The target is a CopG domain protein, annotated as DNA-binding, from Maridesulfovibrio salexigens.

Target sequence: MNKSVNLKTRITEELHESVKVRAEKEGVSVSHLTRDLIKFGLDEISQADKKMLQQTHQDLCDLMQKNVQIGSNLNQIAYHLNSGKLTDLNELKEAHSEMREQFASTIKAMRTLKSEIDERVR

The starting design is a 69-residue minibinder: MLEELLKELYKQLKKLEKFIKEVEKVYSFDDGGDGDDYKIIAKALKSMKKFFSIQIDFVEKLEKEVKEE

Predicted structure:
Amino acid sequence: MNKSVNLKTRITEELHESVKVRAEKEGVSVSHLTRDLIKFGLDEISQADKKMLQQTHQDLCDLMQKNVQIGSNLNQIAYHLNSGKLTDLNELKEAHSEMREQFASTIKAMRTLKSEIDERVR
Amino acid sequence: MLEELLKELYKQLKKLEKFIKEVEKVYSFDDGGDGDDYKIIAKALKSMKKFFSIQIDFVEKLEKEVKEE
Repeated sequence: MNKSVNLKTRITEELHESVKVRAEKEGVSVSHLTRDLIKFGLDEISQADKKMLQQTHQDLCDLMQKNVQIGSNLNQIAYHLNSGKLTDLNELKEAHSEMREQFASTIKAMRTLKSEIDERVR
Repeated sequence: MLEELLKELYKQLKKLEKFIKEVEKVYSFDDGGDGDDYKIIAKALKSMKKFFSIQIDFVEKLEKEVKEE
């Protein structure tokens, strides 16, 4: 690693102490930590975007887990419609089938979004 | 992509609302003999409506943030 340039600036005693304490805690020199913080600061917009994308990814994973529960609910409903003694359920069964078909379409759209976000997170 | 997903979610909610109305036609008339089946179905429908609403809120917030950037 080529470190060929000196950067000089003045900082408050409070900031200097904070850098020293953190460097000690992390087991690195003050110079090493200072370089890392400068790199992080220059990349701050990219890091904020990455954090937002990671939070979006986690929220989407949570929603896909809820979709598993919705699928279970649809199956539970189908079981009770088929095992009940009620007659003339054609309209009710048709509405359930339409809901299940639409759910499959909705899941495909959500999986497409998740796949795109998965690629961008890594 | 987000607009298409949001359209799918609203279609899903519309189909769910249609199904709820059909369930109410079947069970609103008789509340003495089939309480267990209705309670099971109603509980599942409430849970599903809540989950779809949460998904819609998520996608709408994401779409708004993308457009207002």

The site runs along target helices from D49 to R120, including a short loop around L86, and the binder meets it with two helices. All structures and binding changes here are computational predictions, not measurements. Mutations are always in the binder, and the residues they touch are the target's. The starting design is the first running best.

With L5R+F19Y+E65T, is binding tightened or loosened? L5 touches A109 and M110, F19 nestles among I77, L81, L92, A95, H96 and M99, and E65 grazes M52.

Prediction: Much loosened, by the look of it. The pose shifts, bringing R5 to T112 and E116, Y19 to E98, M99 and Q102, and T65 to M52. Arginine probably suits leucine's nonpolar patch poorly.

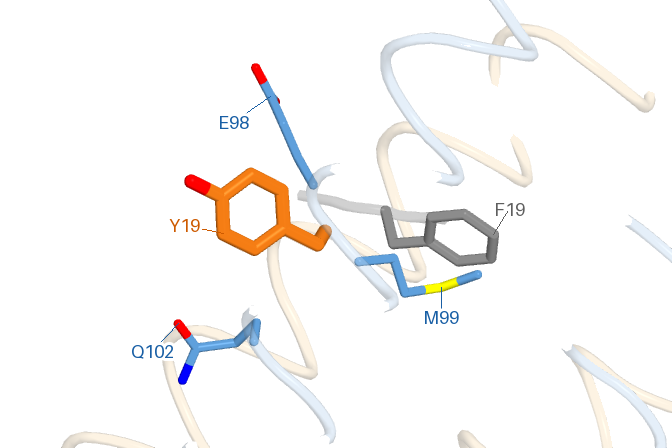
F19Y near target E98, M99 and Q102, with the old binder overlaid on the new pose (old side chain gray, new orange, target blue). Dashes in these pictures mark polar contacts in a single prediction; the discussion ignores those that don't recur across predictions.

Does Q12A+M48I gain or lose affinity? Q12 hydrogen-bonds to T106 and the backbone of M99 and F103, while M48 contacts I70, N73, L74 and M99.

Prediction: It loses affinity. A12 cannot make those bonds and I48 reaches only I70, so either could be responsible.

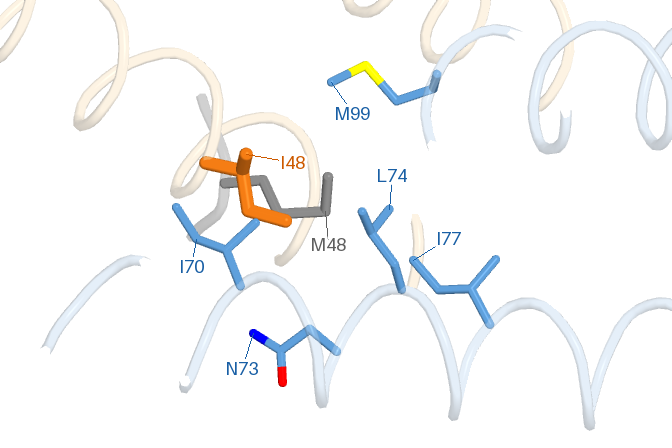
M48I with target I70, N73, L74 and M99.

So if I introduce F19Q+L62R, does binding go down? F19 fills its largely nonpolar pocket, and L62 rests on T56.

Prediction: Yes, sharply, and no reliable pose emerges. Both mutations make hydrophobic contacts polar, and losing the ring plausibly costs more.

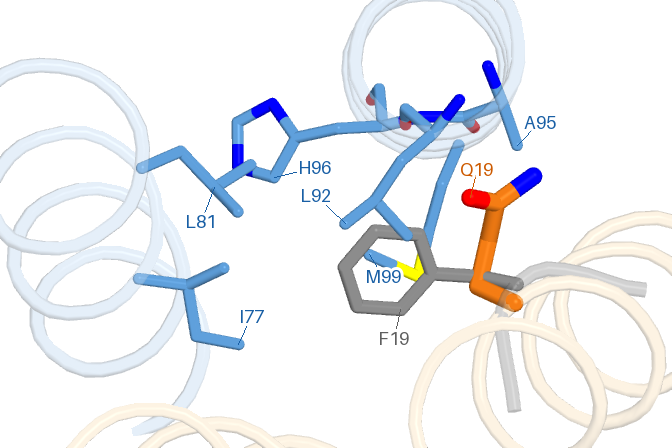
F19Q on the earlier pose, near target I77, L92, H96 and M99.

Does E8P+E22V tighten or loosen binding? E8 hydrogen-bonds with Q102, S105 and T106, and E22 leans on L92.

Prediction: It loosens greatly, leaving the binder's placement uncertain. Proline may disrupt the first helix, and valine is a modest helix former too.

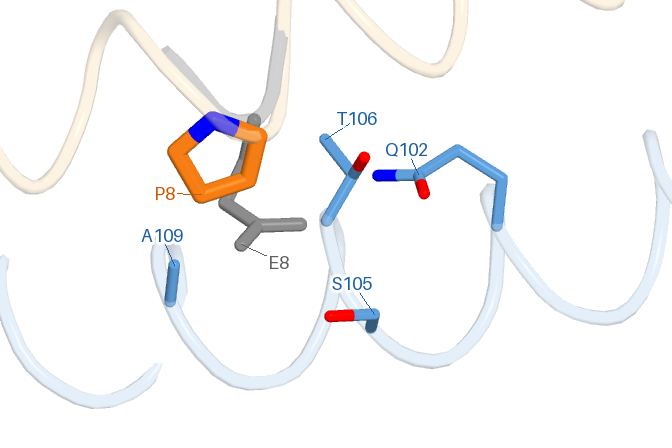
E8P on the earlier pose, near target Q102, S105 and T106.

Is affinity gained or lost with L16R+E22S+A44G? L16 meets M99, E22 meets L92, and A44 sits against N73 and I77.

Prediction: Much is lost, with no convincing complex. A charge beside M99 and a helix-weakening glycine are both plausible causes.

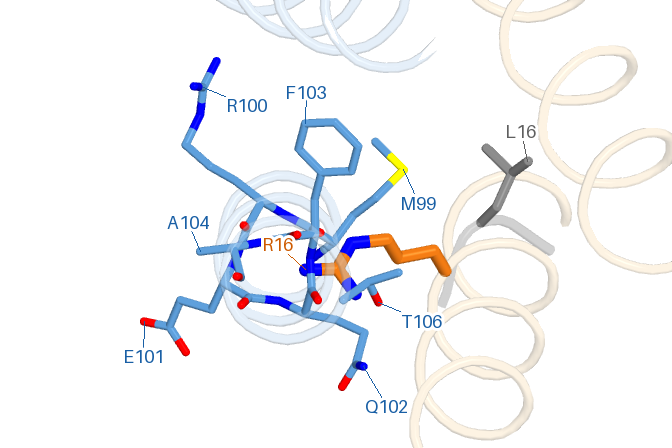
L16R on the earlier pose, near target M99, Q102 and F103.

If I introduce I41M+A44R+E65L, does binding drop? I41 touches H80, A44 faces N73 and I77, and E65 brushes M52.

Prediction: Yes, steeply, and the pose is unresolved. Arginine may be too large for alanine's place.

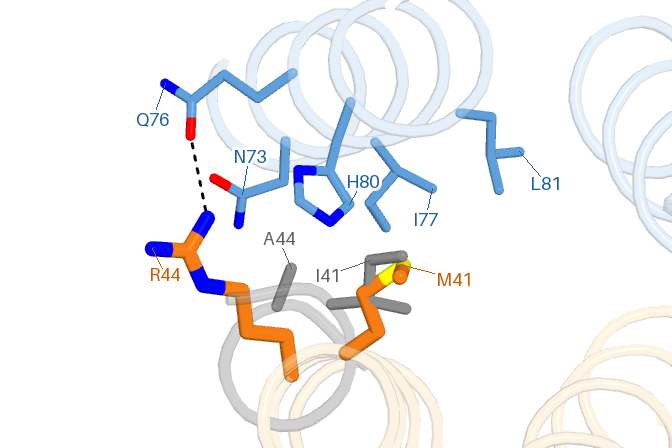
A44R and I41M with target N73, I77 and H80.

With D34F+F58M, is binding tighter or looser? D34 skims L86, while F58 covers T56, D59, L60 and L63.

Prediction: Far looser, with no dependable pose. The contacts do not reveal which mutation is responsible.

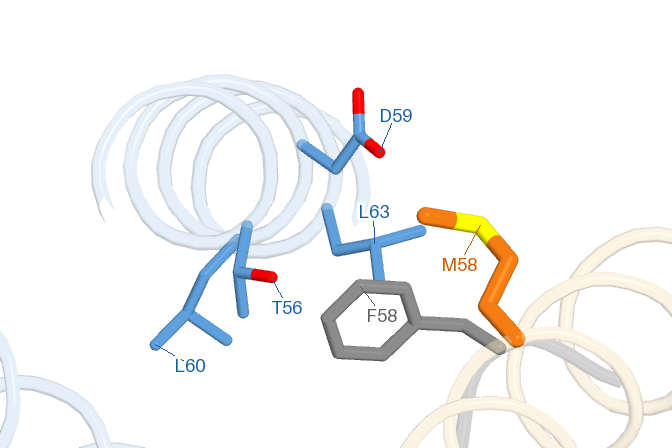
F58M on the earlier pose, near target T56, D59, L60 and L63.

Does K15I+F19Y+E69I gain or lose affinity? K15 lies along E98, M99 and Q102 and forms a salt bridge with E98. F19 occupies its pocket, and E69 has no lasting partner.

Prediction: It gains affinity and becomes the running best. I15 keeps the same neighbors without the salt bridge, Y19 contacts A95 and M99 and hydrogen-bonds to H96, and I69 reaches M52. Added nonpolar contact and the new bond may both help. F19Y also appeared in the first design, so its companions evidently matter.

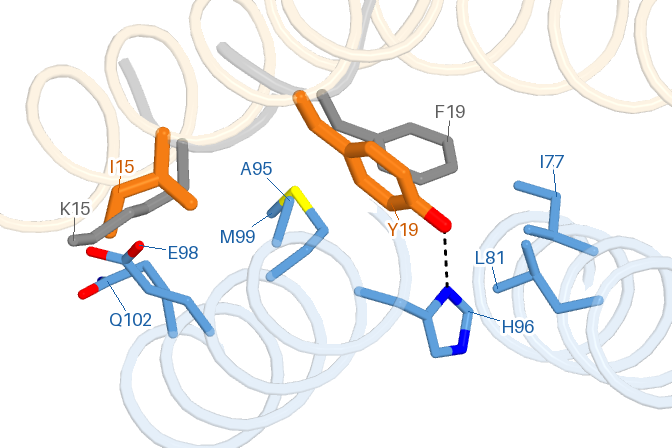
F19Y and K15I with target A95, H96, E98, M99 and Q102.

If I add L5I+I41V+F51Y, does binding go down? L5 contacts A109 and M110, I41 now spans I77, H80 and L81, and F51 touches K66 and I70.

Prediction: Yes, a long way. Y51 gains a hydrogen bond to N67, but I5 moves to L113 and V41 keeps only H80. Lost hydrophobic packing probably outweighs the bond.

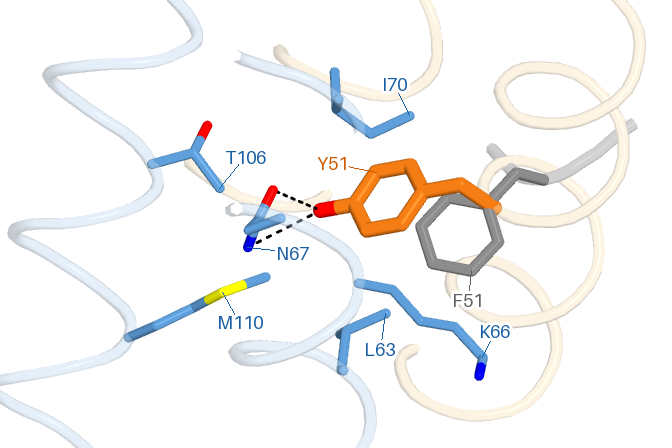
F51Y with target L63, K66, N67 and I70.

Is binding tightened or loosened by L9K+D37E+A44L? L9 grazes T106 and M110, D37 hydrogen-bonds to H80 and S83, and A44 adjoins N73 and I77.

Prediction: Greatly loosened, with no trustworthy pose. Crowding at position 44, charge near M110 or an overlong acid could each contribute.

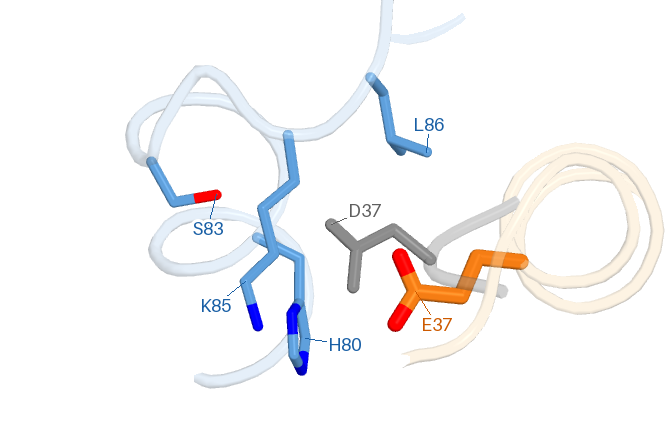
D37E with target H80, S83 and L86.

Does affinity rise or fall with V23W+F52M? V23 touches L92, and F52 touches I70 and M99.

Prediction: It falls. M52 in the binder keeps both partners, and W23 adds I77 and L81. However, binder I41 loses those two, and D37 loses its bond to H80, suggesting that tryptophan displaces useful contacts.

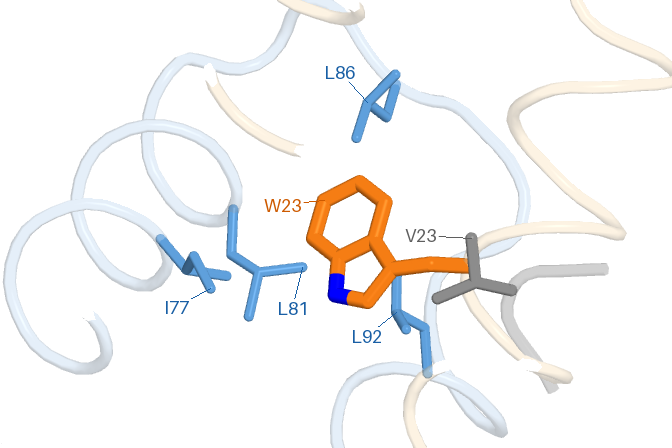
V23W with target I77, L81 and L92.

So does L5A+I40L bring binding down? L5 rests against A109 and M110, and I40 against Q76 and H80.

Prediction: Yes, heavily. A5 hardly reaches A109, L40 has no stable contact, and binder D37 lets go of H80. Alanine is probably too short to replace leucine here.

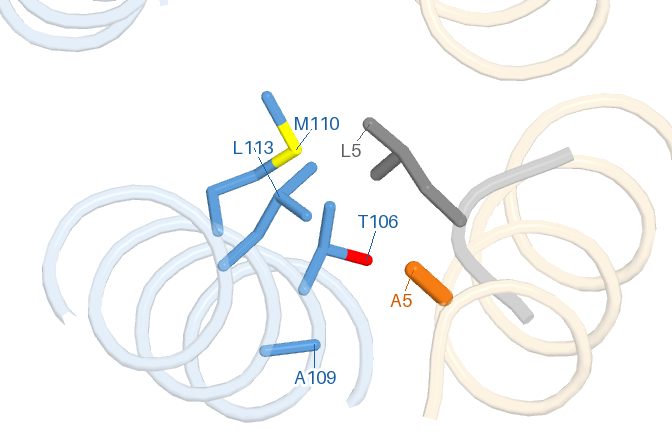
L5A with target A109, M110 and L113.

With E22D+L45V, is binding tightened or loosened? E22 lies near the similarly charged E91, and L45 contacts I77.

Prediction: Much loosened. D22 only brushes L92 and A95, V45 scarcely reaches I77, and binder K18 loses its salt bridge to E98. Both replacements are shorter and poorer helix formers, which may explain it.

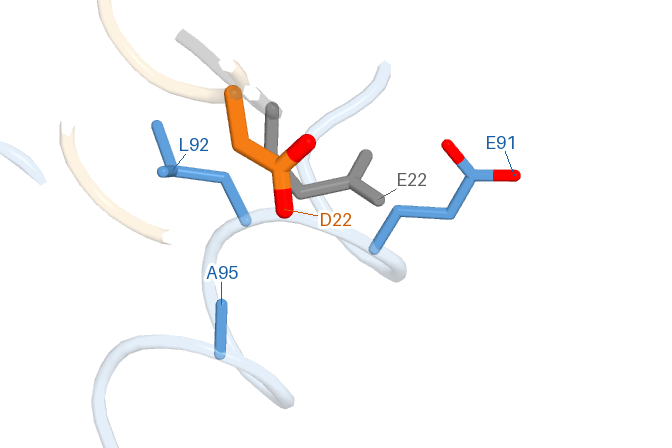
E22D with target E91, L92 and A95.

Does Y19H+A44L gain or lose affinity? Y19 touches A95 and M99 and bonds to H96, while A44 faces N73 and I77.

Prediction: It loses a great deal, and no credible pose remains. A smaller, more polar ring may fill the pocket poorly, and position 44 again receives extra bulk.

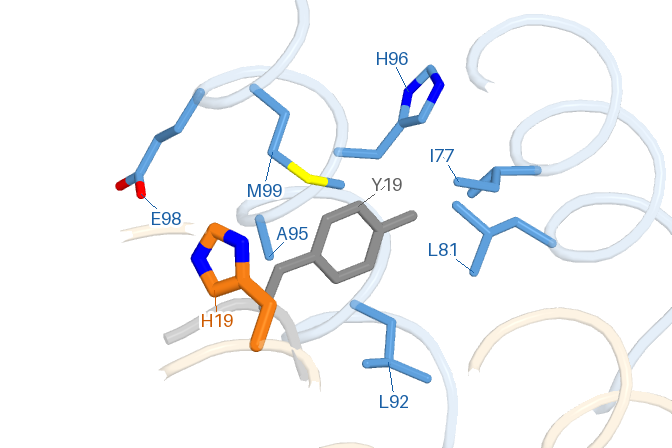
Y19H on the earlier pose, near target A95, H96 and M99.

If I introduce L2Y+E8N+I69V, does binding drop? L2 meets L113, E8 bonds to Q102 and S105, and I69 meets M52.

Prediction: Yes, it drops. Y2 keeps L113, N8 keeps the hydrogen bonds, and V69 touches D49 and M52, so these contacts leave the loss unexplained.

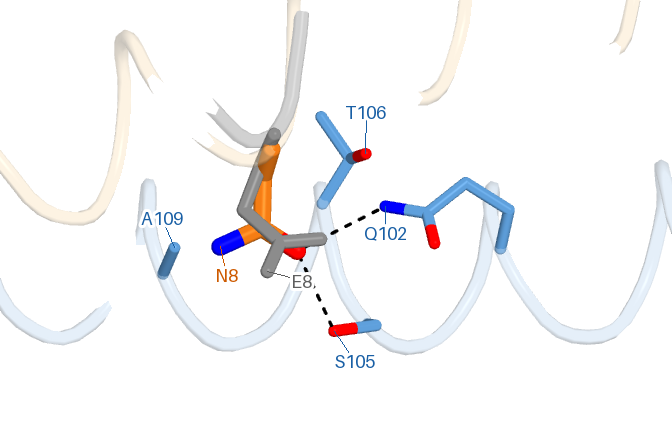
E8N with target Q102, S105 and T106.

Does L2F+F58E tighten or loosen binding? L2 touches L113, and F58 lies over D59, L60 and L63.

Prediction: It tightens, by the look of it, and this becomes the running best. F2 stays on L113, E58 retains only L63, and binder L9 regains T106. Phenylalanine may cover L113 better, but the contacts give no clear explanation.

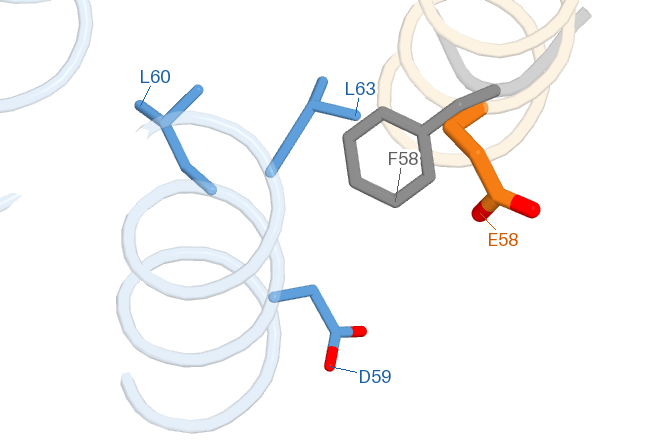
F58E with target D59, L60 and L63.

Is affinity gained or lost with D34Q+E65R? D34 grazes K85 and L86, and E65 now sits near the negative charge of D59.

Prediction: Neither; affinity is roughly conserved, and the running best stays. Q34 bonds to the K85 backbone, while R65 touches M52, bonds to T56 and forms a salt bridge with D59. Exposed polar pairs may gain little over contact with water.

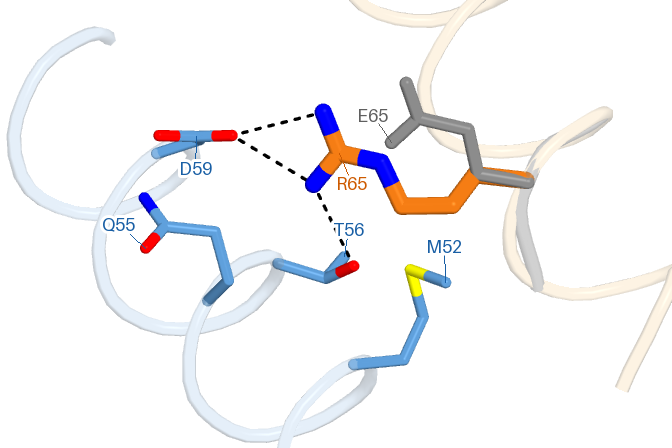
E65R with target M52, T56 and D59.

So if I introduce D37I+M48I, does binding go down? D37 bonds to H80 and S83, and M48 reaches N73, L74 and M99.

Prediction: Yes, it drops. I37 touches H80 but cannot make those bonds, and I48 contacts only I70 and N73. As before, branched isoleucine seems to lack methionine's reach.

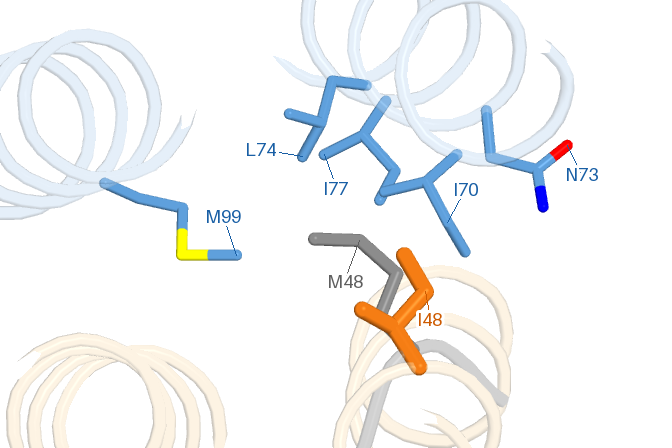
M48I with target I70, N73, L74 and M99.

With I40T+E65R, is binding tightened or loosened? I40 contacts Q76 and H80, and E65 lies near D59.

Prediction: Seemingly neither, so the running best stays. T40 makes no lasting contact, while R65 again engages M52, T56 and D59. Either the effects cancel or both positions matter little.

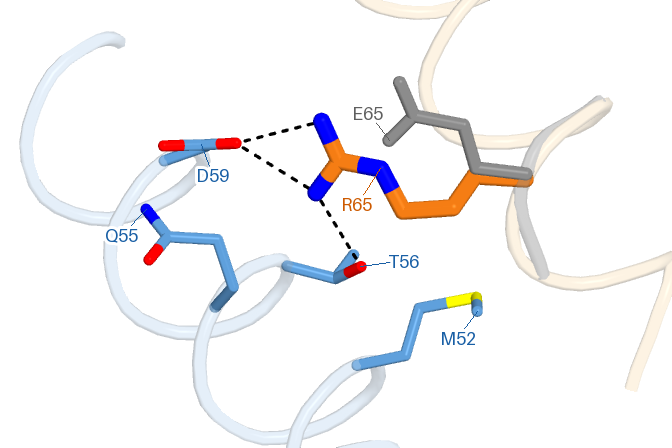
E65R with target M52, T56 and D59.

The best design overall carries L2F+K15I+F19Y+F58E+E69I and is predicted to bind far better than the start, with a confidently modelled interface.

Final sequence: MFEELLKELYKQLKILEKYIKEVEKVYSFDDGGDGDDYKIIAKALKSMKKFFSIQIDEVEKLEKEVKEI

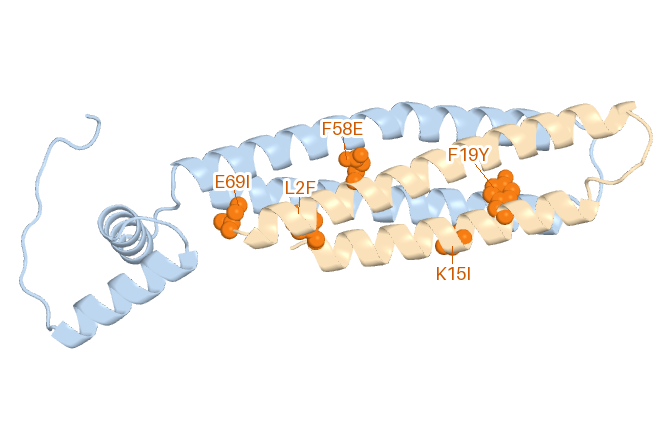
The final complex, with the target pale blue, the binder pale orange and the mutated side chains as orange spheres.

What does this target want from a binder? Mutations always came in groups, so preferences at single positions are inferences. On the first helix, the predictions favor leucine at 5 against A109 and M110, hydrophobic residues at 15 and 16 beside M99, and a large aromatic at 19, where tyrosine can bond to H96. E8 and Q12 supply hydrogen bonds to Q102, S105 and T106.

On the second helix, they favor D37 bonding to H80 and S83, I41 and L45 against I77, a small alanine at 44, and a long, flexible methionine at 48. F51 and F52 cover I70, and Q55 bonds to N67. Toward the ends, phenylalanine at 2 and isoleucine at 69 suit L113 and M52, while position 58 need not be aromatic.

The predictions argue against helix breakers, charges at the nonpolar contacts, bulk at 23 or 44, and shorter side chains at 22, 41 or 45. Extra polar bonds from 34 and 65 bring no clear predicted gain.